User: The target is a MoaD/ThiS family protein from Chloroflexota.

Target sequence: MKVNFYATLRDIAGGKTVEIPIEHGVTAKEVLQAIITQFPAMEKELLNEDGRLYGHVHFFINGRDVQFTENDFDTMIMPDDEISVFPAVGGG

Starting minibinder sequence: SYREYVLSRIDLILDLAKVAVKGRASKKAEKLLEEAERAFDEGASLSKIIRKVEKLVKYLLKKVDPKEKPLRNRLKSQEKFLKKAKKRQ

Expert: All structures and binding outcomes here are computational estimates, and none has been measured.

User: With the starting design as the reference, how do Glu68Gln and Arg74Ile together affect binding?

Expert: Negatively, by prediction. In the reference, the binder's loop residue Glu68 rests against target Phe68, while Arg74 in helix 4 lies against target His58 and hydrogen-bonds to the backbone of His56, Pro87 and Ala88. Isoleucine's side chain cannot make those bonds. The mutant has no reliable binding pose, though, and either mutation could be responsible.

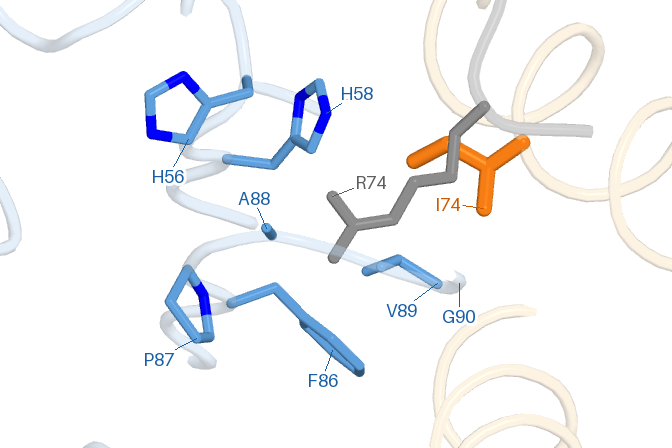
Arg74Ile near target His56, His58, Pro87 and Ala88, with the old side chain gray, the new one orange and target residues blue. Only one of the repeated predictions is pictured each time, with dashes for its possible hydrogen bonds; the discussion ignores those that don't recur across predictions.

User: Do Glu68Arg and Pro70Tyr improve binding, or are they a liability?

Expert: They are a large predicted liability. The binder's Pro70, in helix 4, only grazes target Gly55, His58, Asp65 and Gln67. The mutant puts a bulky ring there and reverses the charge at 68. It cannot be placed with confidence, so its contacts offer no explanation.

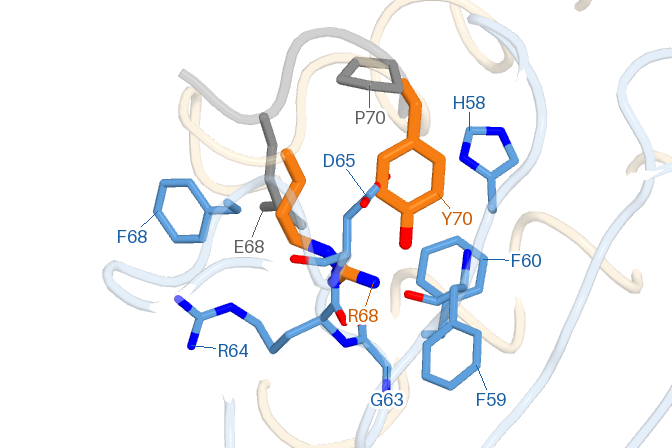
Pro70Tyr and Glu68Arg, overlaid on the reference pose, near target His58, Arg64, Asp65 and Phe68.

User: Is the Lys67Arg mutant a better binder than the reference?

Expert: No, they are predicted to be on par. Either side chain at this loop position keeps a positive charge and just brushes target Phe68. The binder's Arg74 picks up contact with target Val89, but Lys67 stays.

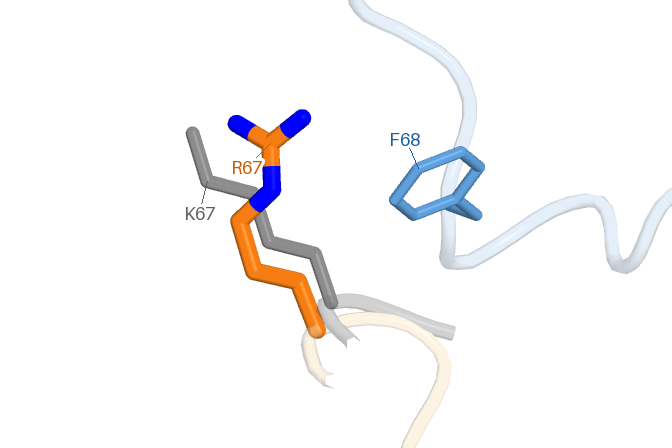
Lys67Arg beside target Phe68.

User: Does Pro70Leu improve affinity for the target?

Expert: Yes, predicted affinity improves, and this mutant becomes the reference. Where proline hardly reached the target, leucine sits against its His56, His58 and Asp65. The longer nonpolar side chain probably fills underused space. The binder's Gly23 also gains a backbone hydrogen bond to target Arg64, and its Arg24 now leans on that same residue.

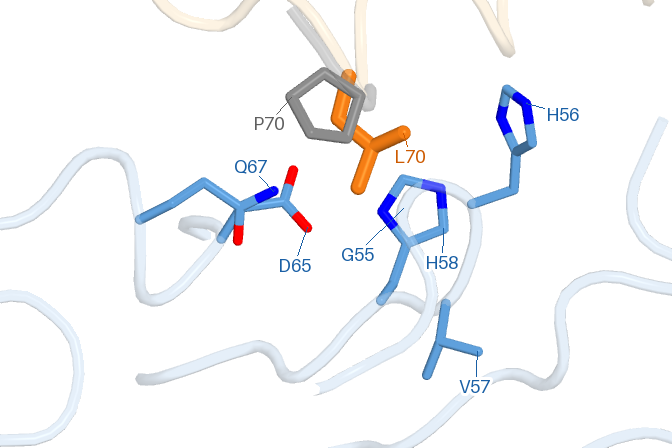
Pro70Leu among target Gly55, His56, His58, Asp65 and Gln67.

User: How would you describe the impact of Arg24Tyr on binding?

Expert: Strongly negative, the prediction says. The binder's loop residue Arg24 hydrogen-bonds to the backbone of target Gly63, despite the like charge of target Arg64 nearby. Tyrosine contacts and hydrogen-bonds to Arg64, and the binder's Asp65 gains a salt bridge there. But the Gly63 bond goes, as do the binder's Gly23 bond and Leu70's contact with target His56. Arginine's hold on the backbone seems to outweigh the repulsion.

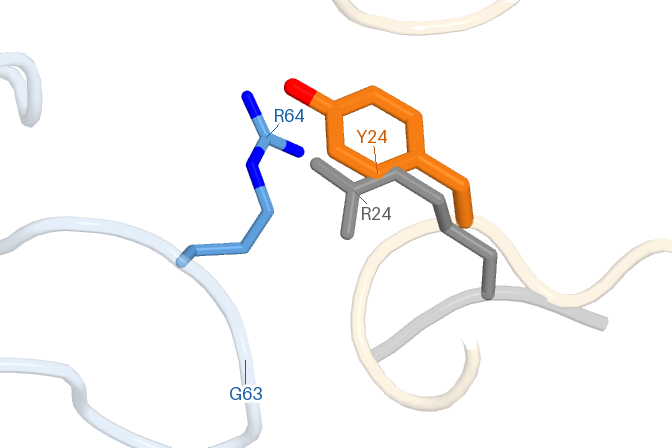
Arg24Tyr beside target Gly63 and Arg64.

User: Are Asp15Asn and Lys22Tyr a help or a liability?

Expert: A serious liability in the model. In the binder's helix 1, Asp15 lies against target Tyr6 and Phe86 and forms a salt bridge with Arg10, while Lys22 pairs with target Glu82. The mutant gives up both charges and has no dependable pose. Lost salt bridges are a plausible cause, but the two effects cannot be separated.

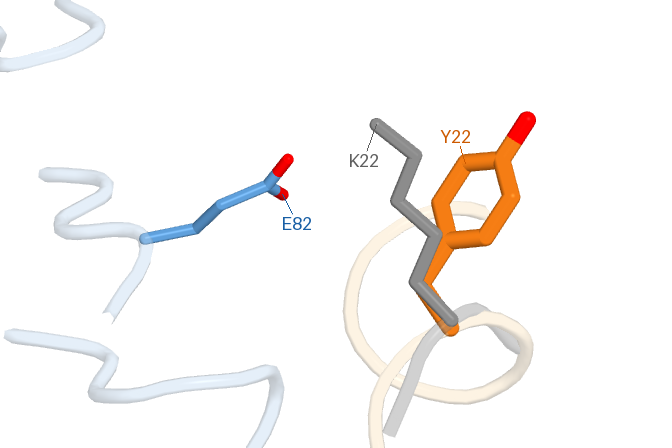
Lys22Tyr, overlaid on the reference pose, near target Glu82.

User: Do Leu12Tyr and Arg74Asp make a better binder?

Expert: Yes, this is predicted to be the better binder, and it is the new reference. In helix 1, Leu12 touches target Ala7 and Phe86, whereas tyrosine keeps only Phe86, perhaps favoring ring-to-ring contact. At 74, aspartate trades arginine's bond to the target's His56 backbone for a hydrogen bond to His58. The binder's Leu71 gains contact with target Phe60, and Leu70 loses His56. Neither mutation can be credited alone.

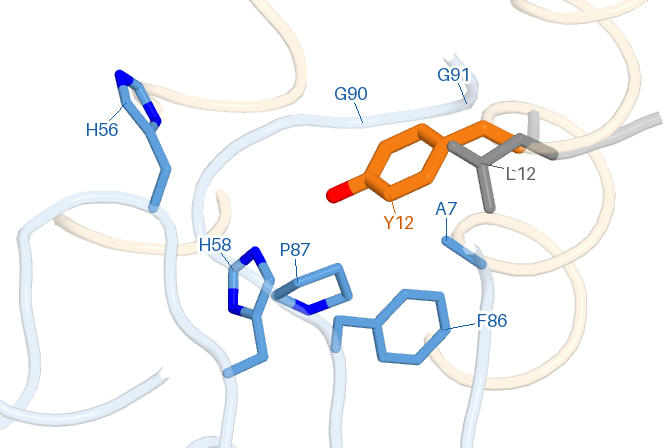
Leu12Tyr with target Ala7, Phe86 and neighboring residues.

User: Does affinity improve with Asp15Gln and Asp74Asn?

Expert: Yes, computed affinity rises, and the reference takes on both. The binder's Gln15 still lies against target Tyr6 and Phe86, but exchanges the Arg10 salt bridge for a hydrogen bond to the Ala7 backbone, perhaps thanks to its extra length. Asn74 keeps the bond to target His58, while Leu71 leaves target Phe60. Neutral amides appear to suit these positions as a pair.

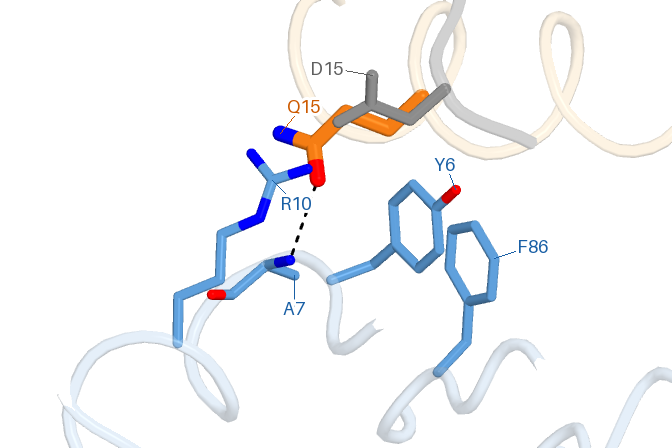
Asp15Gln among target Tyr6, Ala7, Arg10 and Phe86.

User: What impact does Asn74Asp have on binding?

Expert: Most likely a very negative one. The binder's Asn74 hydrogen-bonds to target His58, and with aspartate no convincing pose emerges. Yet Asp74 made that bond in an earlier reference, which had Asp15. Its effect therefore seems to depend on position 15, for reasons the contacts don't reveal.

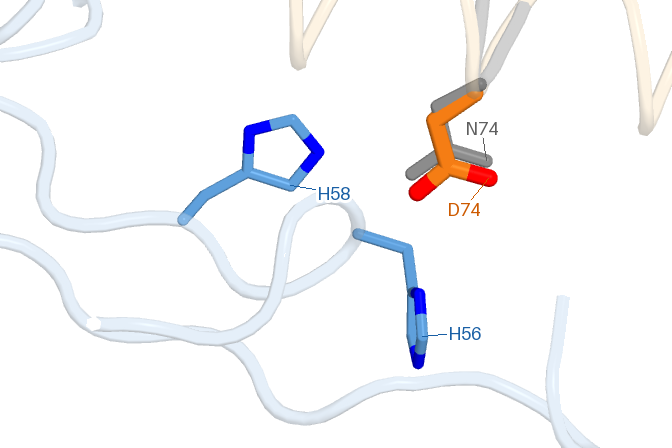
Asn74Asp, overlaid on the reference pose, near target His56 and His58.

User: Do Glu68Val and Lys69Tyr improve binding or hurt it?

Expert: They are predicted to hurt it badly. The binder's Glu68 now forms a salt bridge with target Arg64 as well as touching Phe68, whereas valine only skims target Asp65. Lys69, in helix 4, has no lasting contact. Tyr69 and Leu70 reach target Phe68, but the binder's Asp65 and Lys67 leave it, and Leu70 leaves target Asp65. The new nonpolar contacts apparently cannot replace the charged loop's fit.

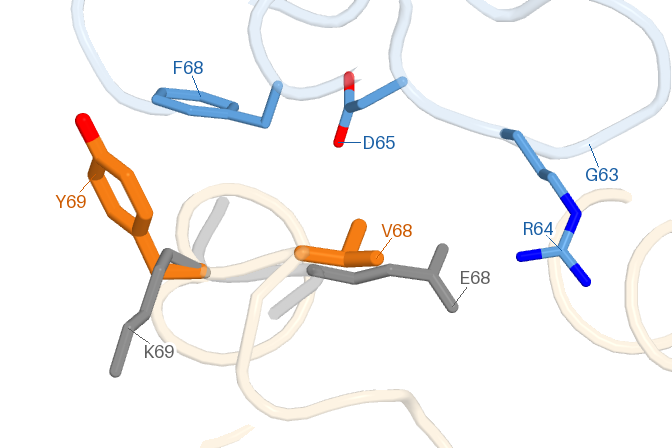
Glu68Val and Lys69Tyr near target Arg64, Asp65 and Phe68.

User: Is the mutant with Lys67Arg and Asn74Asp a better binder?

Expert: No, it is expected to be far poorer. In the reference, Lys67 rests on target Phe68 and Asn74 bonds to target His58, while the mutant's placement is uncertain. Asn74Asp does this alone, so Arg67 evidently offers no rescue.

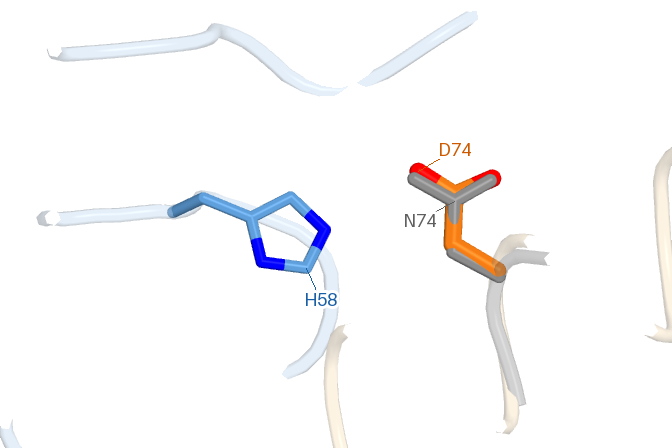
Asn74Asp, overlaid on the reference pose, beside target His58.

User: Do Gln15Asp and Arg24Tyr improve affinity?

Expert: No, predicted affinity drops sharply. The binder's Asp15 regains the salt bridge to target Arg10 in place of the Ala7 bond, and Tyr24 touches target Arg64 without bonding to Gly63. The binder's Leu70 and Leu71 lose their hold on target Asp65, although Glu68 gains a bond to its backbone. Arg24Tyr was costly alone, so Asp15 need not be to blame.

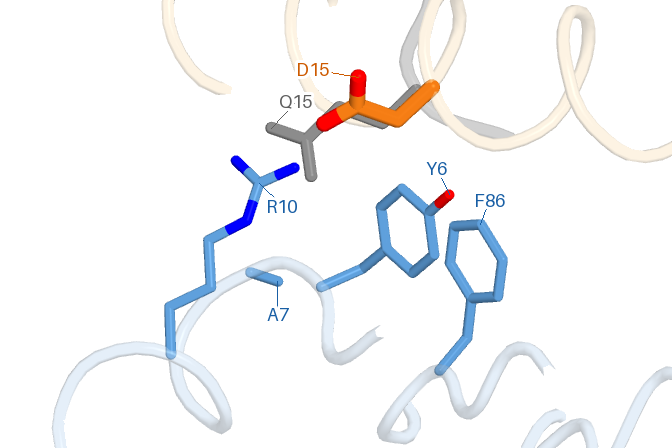
Gln15Asp among target Tyr6, Ala7, Arg10 and Phe86.

User: How would you describe the effect of Lys69Tyr with Asn73Arg?

Expert: Negative, most likely. Neither of these helix 4 positions makes a consistent contact with the target before or after, so the contacts don't explain the predicted drop.

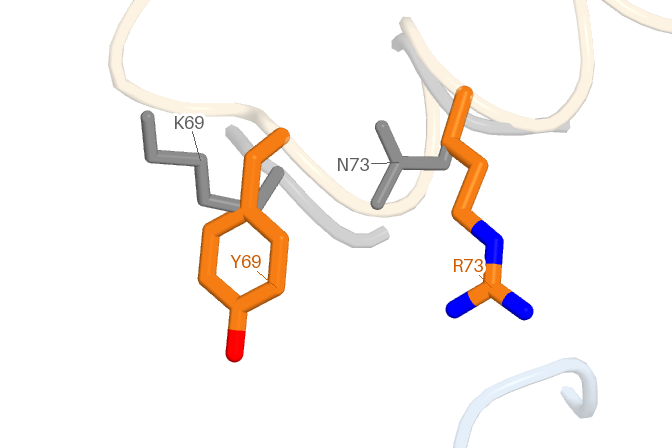
Asn73Arg and Lys69Tyr, with no target residue close enough to show.

User: Are Glu68Val and Asn74Asp an improvement or a liability?

Expert: A major predicted liability. Valine cannot form the binder's Glu68 salt bridge to target Arg64, and Asn74, the partner of target His58, is replaced too. No trustworthy pose results, but that also happens with Asn74Asp alone, so valine's share is unclear.

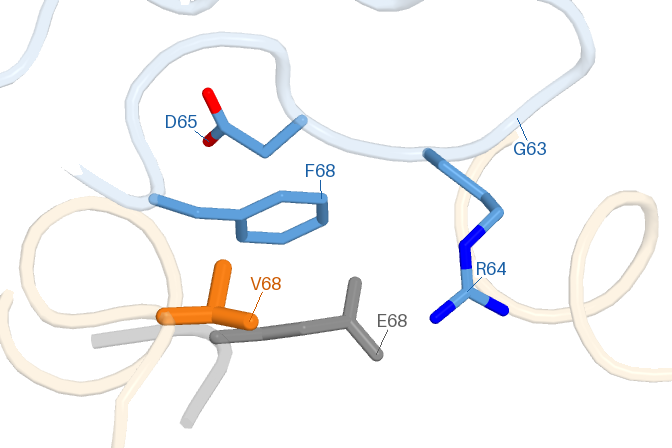
Glu68Val near target Gly63, Arg64, Asp65 and Phe68.

User: Do Lys67Arg and Glu68Val give a better binder than the reference?

Expert: No, a much poorer one by prediction. The binder's Arg67 only grazes target Phe68, where lysine sits firmly. Val68 touches target Asp65 and Phe68 but forfeits the Arg64 salt bridge. The binder's Arg24 also loses its bond to target Gly63, and Leu70 and Leu71 lose target Asp65. Since Lys67Arg was neutral in the starting design, valine is the likelier cause, though it is never tested alone.

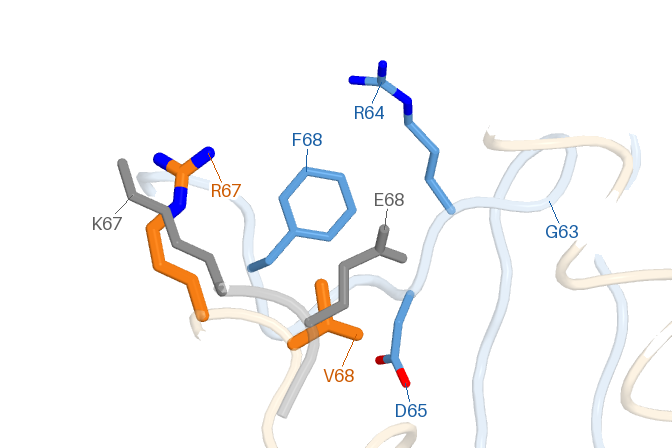
Glu68Val and Lys67Arg near target Arg64, Asp65 and Phe68.

User: Does affinity improve with Arg24Tyr and Lys69Tyr?

Expert: No, modelled affinity falls steeply. The binder's Tyr24 keeps contact with target Arg64 but lacks the Gly63 bond, and position 69 stays clear of the target. Leu70 and Leu71 again let go of target Asp65. New contacts, from the binder's Glu68 to that residue's backbone and Leu71 to target Phe60, apparently don't compensate.

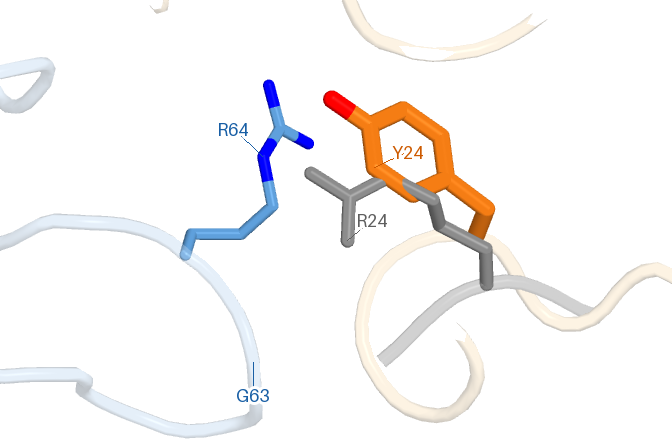
Arg24Tyr next to target Gly63 and Arg64.

User: What is the impact of Arg9Leu and Asp65Met on binding?

Expert: Very negative, according to the prediction. The binder's Arg9, in helix 1, lies against target Val89, and its loop residue Asp65 against target Phe68. Neither replacement keeps a stable contact, and the binder's Leu71 loses its backbone hydrogen bond to target Asp65. Nonpolar side chains evidently don't guarantee contact with nonpolar partners.

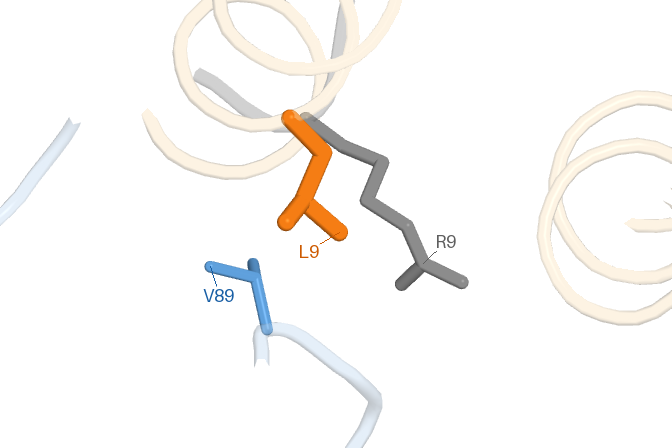
Arg9Leu beside target Val89.

User: Which design is best overall?

Expert: The reference, carrying Leu12Tyr, Asp15Gln, Pro70Leu and Arg74Asn. It has a confidently modelled interface and is predicted to bind far better than the starting design.

Its sequence is: SYREYVLSRIDYILQLAKVAVKGRASKKAEKLLEEAERAFDEGASLSKIIRKVEKLVKYLLKKVDPKEKLLRNNLKSQEKFLKKAKKRQ

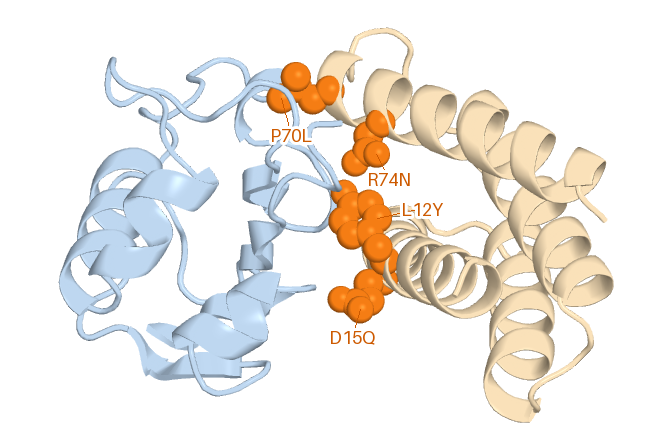
The final complex, with the target pale blue, the binder pale orange and side chains that differ from the start as orange spheres.

User: What does this target want from a binder?

Expert: The predictions favor a largely nonpolar helix 1 face over the target's Tyr6, Phe60 and Phe86. The binder's Leu16 and Val19, neither of them mutated, supply much of it, with Tyr12 against target Ala7, Phe86 and Val89. Polar residues border that face: the binder's Arg9 on target Val89, Gln15 bonding to the Ala7 backbone, and Lys22 pairing with Glu82.

Around target Gly63 to Phe68, they favor charged binder loops, with Arg24 bonding to the Gly63 backbone, Glu68 pairing with Arg64, and the binder's Asp65 and Lys67 against Phe68. In helix 4, they favor leucine at 70, Leu71's backbone bond to target Asp65, and a neutral amide at 74 for target His58.

They argue against tyrosine at 24 and against aspartate at 74 alongside Gln15. Replacing Glu68, putting tyrosine at 69, or making 9 and 65 nonpolar also looks unfavorable, though those mutations were only tried in pairs.